Researcher: The target is a WGR domain-containing protein from Oxalobacteraceae: MIDPTDSVTRFIPHPVRLDFVSATRTYSIALDRDLFDQWTVTRSWARKENNLRGKRITHVDSFEAGMAMVQAIARVREKRGYQPA

The starting nanobody is: EVQLVESGGGVVQPGRSLRLSCAASGFNLFFDFNHWVRQAPGKGLEWIGNIFSSSYINYNPSLKSLVTISRDDSTNTLYLQMNSLRAEDTAIYYCAKADKFPGLEISVDGLDYWGKGTLVTVSS

Folding the sequences together gives this model.
């Protein structure tokens, strides 16, 4: 119900996923809640040739911290020549 | 050099639809937060919505049923689709970008780059 009278409007955070490809690899970044309702950033990658893959999960203190991390990781991928998929 | 150029404005009759474009250069829309903002005559800036990548799109709740934000990565162009336009939708429409996630509390003060705007006039 409700609305602010408005000095402040907050959005409800929702998950985000970015997918990238390079000549040899796929890479994804996701920000979502885990089974304990905590925000996590998950990085996943796979080598196209043999589908060797890796994964890294990072817990973050807030959605805002998670989005900052997602954006920073994405910018590194851009500099390394990954393209959005 | 970052540039944002809006287009597609003009005079439209109430009830019609209109799609605005924002051609971006000097950066890739995918990796930044991109926004639409409007300003009606005599009023303040009103944030319409934003997009980050293809999967993270947010709208001003008061406008959510009237607008759709999308983009075309092949042309690096941001779009604003507006439907069932009313006289109160008359405004200058701007696209803007921020280098960083603006947070869950929306403020136009954090938008780093702005286009010059395109005028939409809804008039019978």
């Amino acid at each position: 119900m409700i609305d602010p009278t408005d000095s402040v409007t907050r959005f409800i955070p929702h998950p985000v996923r970015l997918d990238f490809v390079s000549a040899t690899r796929t890479y994804s970044i996701a920000l979502d809640r885990d089974l304990f309702d905590q925000w996590t950033v998950t990085r996943s990658w796979a080598r196209k040739e043999n589908n060797l893959r890796g994964k890294r999960i990072t817990h973050v203190d807030s959605f805002e911290a998670g989005m900052a991390m997602v954006q920073a990781i994405a910018r590194v991928r851009e500099k390394r020549g990954y393209q959005p998929a | 050099e970052v540039q944002l150029v809006e287009s597609g404005g003009g005079v439209v009759q109430p009830g019609r639809s209109l799609r605005l474009s924002c051609a971006a250069s000097g950066f890739n829309l995918f990796f930044d937060f991109n926004h639409w903002v409007r300003q009606a005559p005599g009023k303040g800036l009103e944030w319409i919505g934003n997009i980050f990548s293809s999967s993270y799109i947010n709208y001003n709740p008061s406008l959510k049923s009237l607008v759709t934000i999308s983009r075309d990565d092949s042309t690096n162009t941001l779009y604003l689709q507006m439907n069932s336009l009313r006289a109160e939708d008359t405004a200058i429409y701007y696209c803007a970008k921020a280098d960083k996630f603006p947070g869950l509390e929306i403020s136009v003060d954090g938008l780093d780059y702005w286009g010059k705007g395109t005028l939409v006039t809804v008039s019978s």

Where do they meet?

Modeller: The binder's CDRs cover the target's helix from F63 to E78, its strand from V16 to F20, and the loop around its F11. Numbering is sequential along each chain, with no antibody scheme. Every structure is computed, and every outcome comes from comparing predicted interfaces rather than from measurement.

Researcher: Take the starting design as the baseline. Which binds more strongly, that or F101→Y?

Modeller: Neither; they are predicted to be equivalent. In CDR3, either ring rests against target F63, E64 and M67, while the backbone hydrogen-bonds to Q71. The extra hydroxyl adds no contact, and F101 stays.

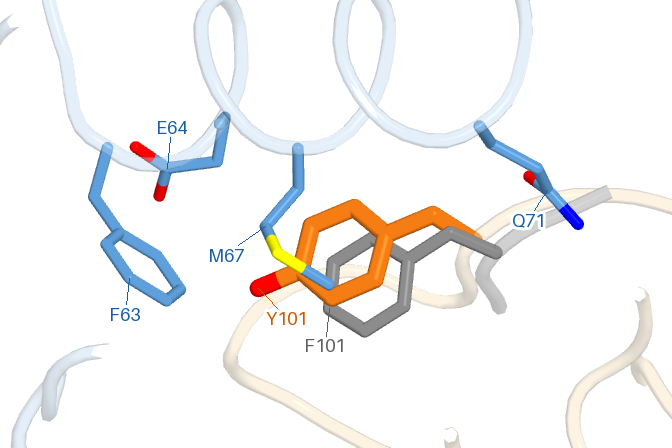
F101→Y beside target F63, E64, M67 and Q71, with the old side chain gray, the new one orange and target residues blue. Dashes in these pictures mark polar contacts in a single prediction; only those that persist from model to model count as bonds in the text.

Researcher: With F33→Y, F52→E and F101→M, does the binder become less sticky?

Modeller: Yes, far less in the prediction, with no reliable placement on the target. In the baseline, all three phenylalanines touch target M67, and F52 in CDR2 also meets L18 and V70. A charge on that greasy patch is plausibly costly, but this round cannot separate the mutations.

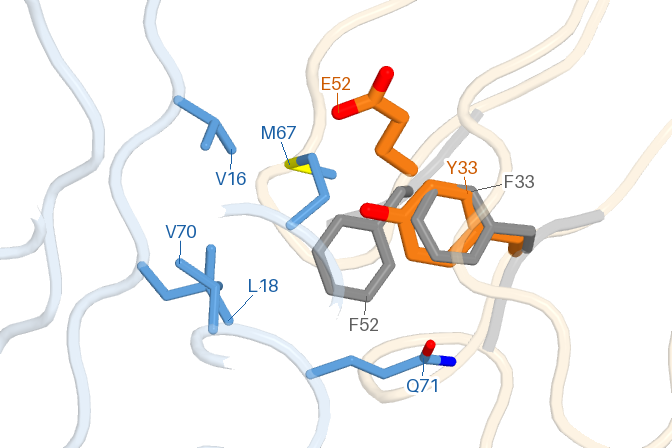
F52→E and F33→Y laid onto the earlier design's pose, near target L18, M67, V70 and Q71.

Researcher: Do Y56→H and I57→H hurt binding?

Modeller: No, the modelled effect is essentially neutral, so the baseline stands. Y56 in CDR2 contacts target H14, V16, F63 and M67, whereas histidine keeps only V16. Either residue at 57 just grazes target H14. The contacts don't explain why so little changes.

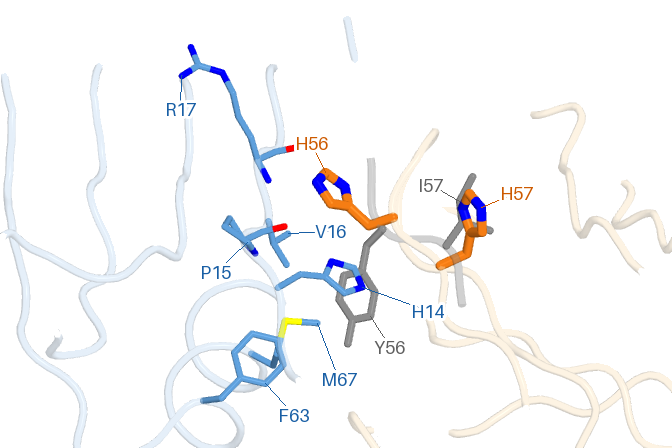
Y56→H and I57→H near target H14, V16, F63 and M67.

Researcher: Is the version with Y56→F and S107→K a better binder?

Modeller: Yes, it is predicted to be better and becomes the baseline. F56 keeps the tyrosine's partners and adds target F11, so dropping the hydroxyl may suit this largely nonpolar pocket. In CDR3, K107 reaches target I2, where serine has no lasting contact. Either mutation could be responsible.

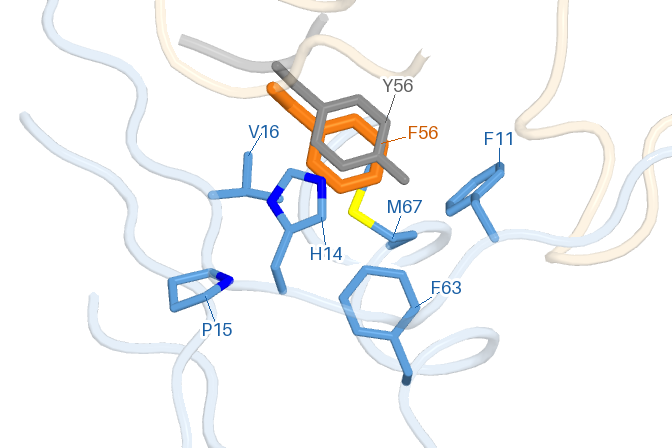
Y56→F among target F11, H14, V16, F63 and M67.

Researcher: How does F56→S rank against this baseline?

Modeller: The baseline is predicted to bind more strongly. Serine hydrogen-bonds to target H14 and still touches V16, but loses F11, F63 and M67. A small polar group apparently cannot replace the ring's packing.

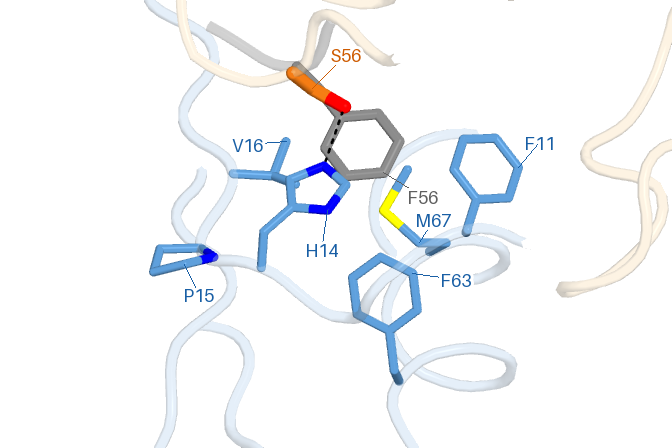
F56→S beside target F11, H14, V16, F63 and M67.

Researcher: Do F56→Q and I106→S loosen the binder's grip?

Modeller: Yes, the computed grip is much weaker. Of the ring's target partners, glutamine retains only V16, and binder N58 loses its hydrogen bond to target H14. S106 in CDR3 still meets target T9 and F11, which points toward position 56 without isolating it.

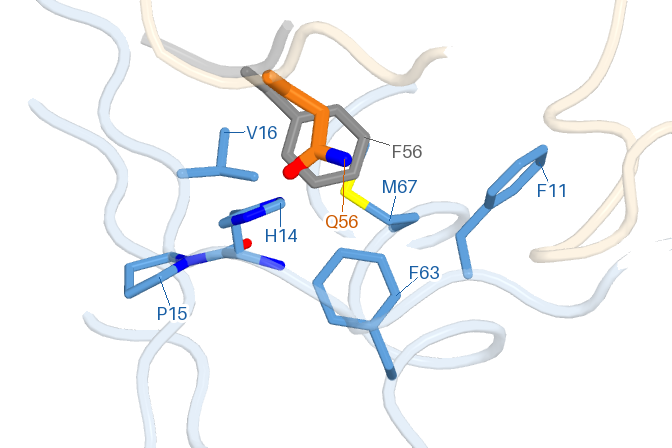
F56→Q with target F11, H14, V16, F63 and M67.

Researcher: Before I order D32→N, K107→S and G110→D, does binding suffer?

Modeller: No, it is predicted to stay about level, and none is adopted. In CDR1, N32 gives up the salt bridge to target R75. In CDR3, S107 loses target I2, and position 110 makes no stable contact either way. Neither lost interaction seems essential, which hints that F56 matters more than K107.

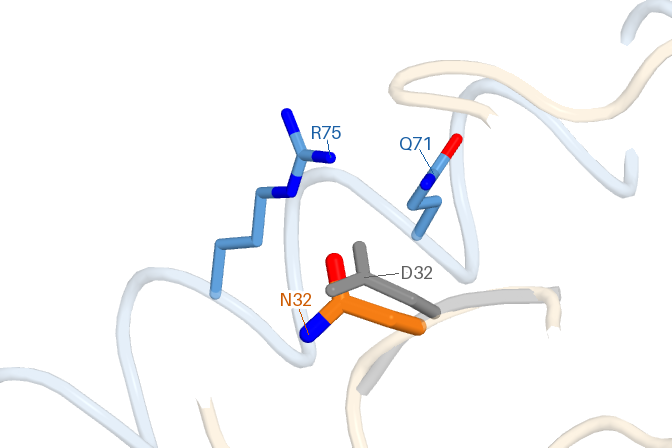
D32→N near target Q71 and R75.

Researcher: Do F31→L, N58→Y and K100→Q make a better binder?

Modeller: No, a poorer one by prediction. L31 in CDR1 stays against the target helix but loses target F20. Y58 in CDR2 adds a hydrogen bond to the backbone of target I12, yet binder F56 loses target H14. Position 100 remains marginal. Lost ring packing may outweigh the new bond.

Researcher: And, taken separately against the same baseline, do F56→T, N58→T and L104→Y improve on it?

Modeller: No, predicted binding is far poorer, and the pose becomes uncertain. The mutations remove the F56 ring, replace the N58 side chain that bonds to target H14, and enlarge CDR3's L104, which nestles among target R10, F11, P13, F63 and E64. Any of these could contribute.

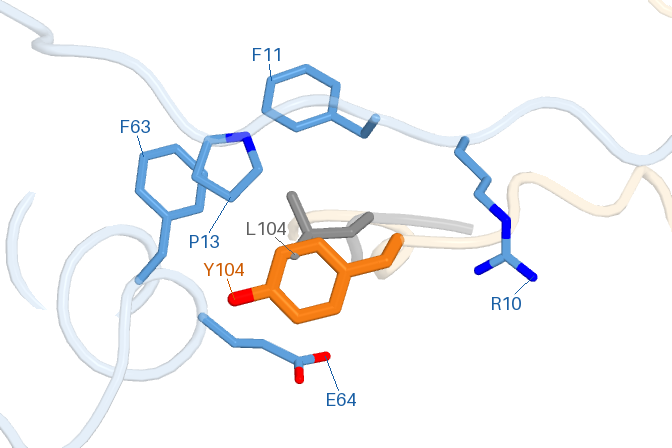
L104→Y among target R10, F11, P13, F63 and E64.

Researcher: How does the F31→L, N58→Y and K100→Q round rank beside that?

Modeller: The baseline is expected to bind more strongly than either, but that round's loss is the smaller. Leucine still contacts target A74, R75 and E78, so it may preserve part of the phenylalanine's role.

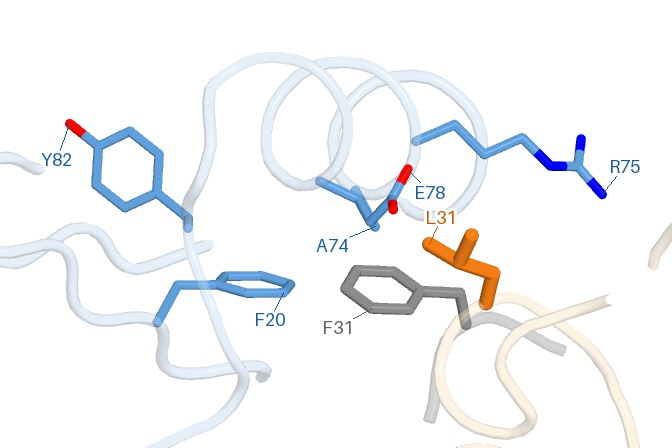
F31→L beside target F20, A74, R75 and E78.

Researcher: Is the binder less sticky with F31→M, I57→L and K100→E?

Modeller: Yes, much less, as modelled. Methionine also loses target F20, while positions 57 and 100 lose their faint contacts. A flexible chain may substitute poorly for the ring, and the charge reversal at 100 may matter too, but the contacts don't explain the size of the drop.

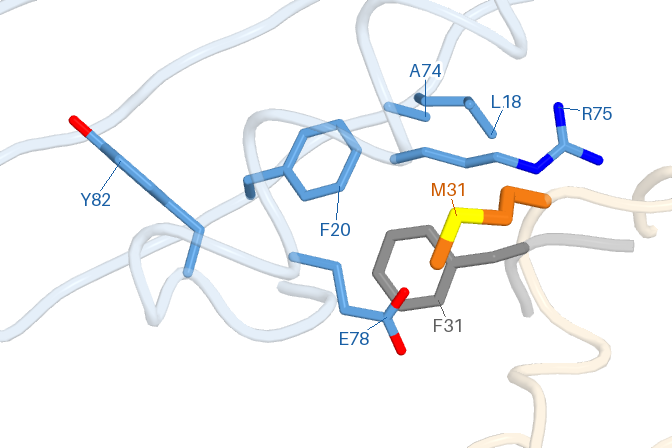
F31→M near target L18, F20, A74 and E78.

Researcher: Would F33→Q, S53→G and D99→Q harm binding?

Modeller: No, together they are predicted to help, giving a new baseline. Q33 in CDR1 only brushes target M67 and Q71, and Q99 in CDR3 keeps a backbone hydrogen bond to target R75 but not Q71. G53 in CDR2 gives up serine's hold on target R17 and L18, yet neighbouring S54 now hydrogen-bonds to the backbone of target R17 and D19. Glycine may let the loop settle along that strand.

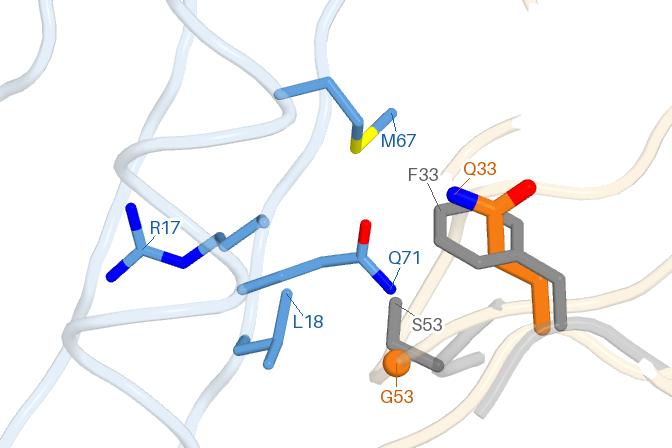
F33→Q and S53→G with target R17, L18, M67 and Q71.

Researcher: Is Q33→F better than that baseline?

Modeller: Yes, it is the better predicted binder and is carried forward. The ring again lies against target M67 and Q71, and the backbones of binder F31 and Q99 gain hydrogen bonds to target R75 and Q71, respectively. The previous round's gain therefore probably comes from G53, Q99 or both, despite Q33.

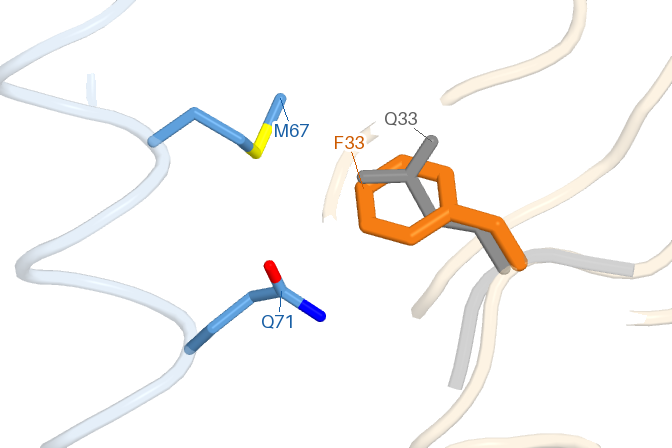
Q33→F beside target M67 and Q71.

Researcher: Rank S55→M with G103→E against the baseline.

Modeller: The baseline has the stronger computed binding. M55 in CDR2 leans on target R17 but loses serine's hydrogen bond to its backbone. E103 in CDR3 sits at the edge of target E64, where like charges may repel. Framework L45 also loses contacts with target D6 and S7, so the cause is unclear.

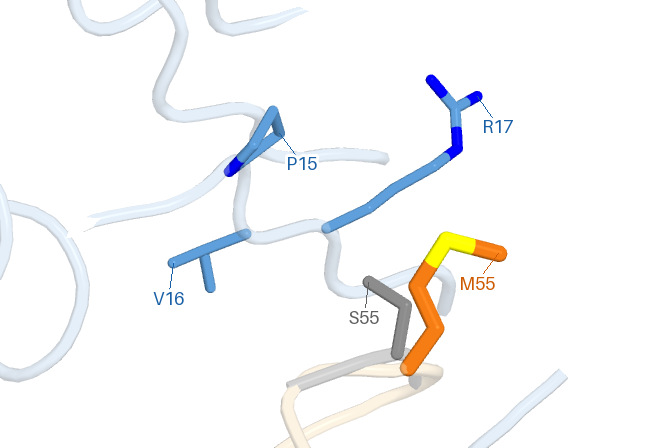
S55→M near target P15, V16 and R17.

Researcher: Does stickiness fall with S55→D and L104→V?

Modeller: No, the variant is predicted to be about equally sticky, and the baseline stays. D55 keeps the hydrogen bond to target R17 and adds a salt bridge. V104 keeps its backbone pairing with target F11, losing E64 but gaining R10. The effects may cancel, or both may be small.

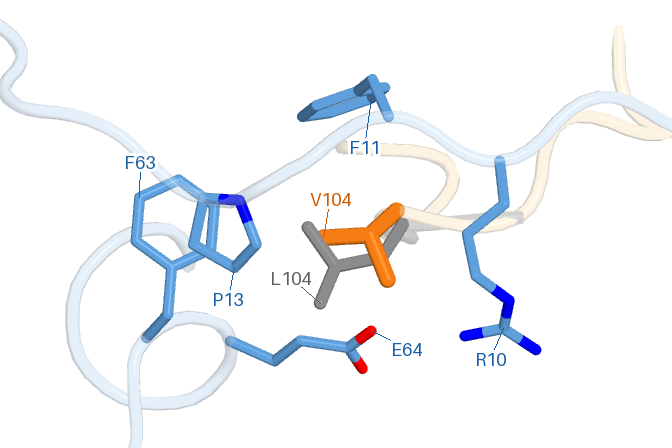
L104→V among target R10, F11, P13, F63 and E64.

Researcher: Is there a cost to F33→L with E105→Y?

Modeller: Yes, binding is expected to suffer. Leucine loses target M67 and scarcely reaches Q71, and the backbone bonds gained with F33 disappear. Y105 in CDR3 keeps target V8 and adds R10, apparently too little to compensate.

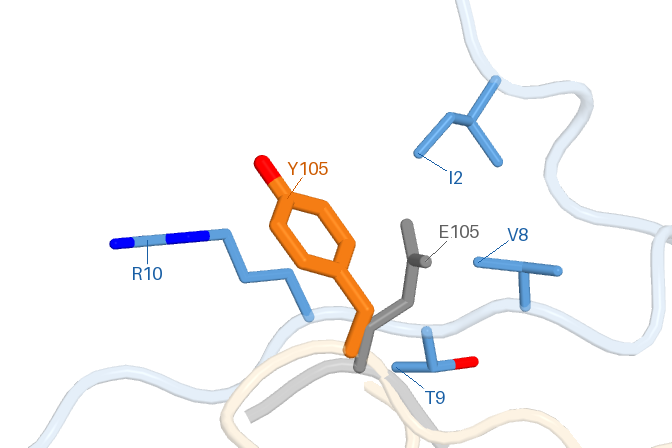
E105→Y beside target I2, V8, T9 and R10.

Researcher: Does F56→E give a better binder?

Modeller: No, a far poorer one in the prediction, without a dependable pose. The likely reason is that a carboxylate is costly to bury among target F11, V16, F63 and M67, and cannot pack as the ring does.

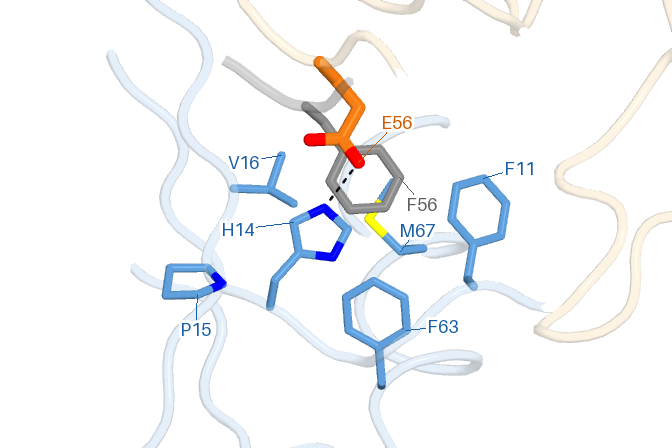
F56→E with target F11, H14, V16, F63 and M67.

Researcher: Which design comes out best overall?

Modeller: The one carrying S53→G, Y56→F, D99→Q and S107→K, predicted to bind far better than the start: EVQLVESGGGVVQPGRSLRLSCAASGFNLFFDFNHWVRQAPGKGLEWIGNIFGSSFINYNPSLKSLVTISRDDSTNTLYLQMNSLRAEDTAIYYCAKAQKFPGLEIKVDGLDYWGKGTLVTVSS

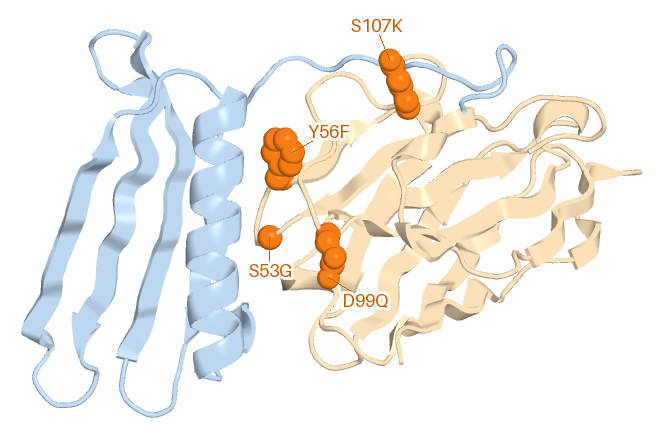
The final complex, with the target pale blue, the binder pale orange and side chains that differ from the start as orange spheres.

Researcher: What does this target want from a binder?

Modeller: The predictions favor aromatic rings over its nonpolar surface. The clearest cases are binder F56, between target F11, V16, F63 and M67, and binder F33, against target M67 and Q71. Combined mutations also suggest keeping binder F31 and F52, while 101 accepts phenylalanine or tyrosine, and 104 appears to accept leucine or valine.

Around that core, they favor G53 together with Q99, and side chains at 54 and 55 that can hydrogen-bond to the target strand's backbone. Salt bridges show no clear benefit. They disfavor small polar or acidic residues at 56, losing the ring at 33, and probably a charge at 52.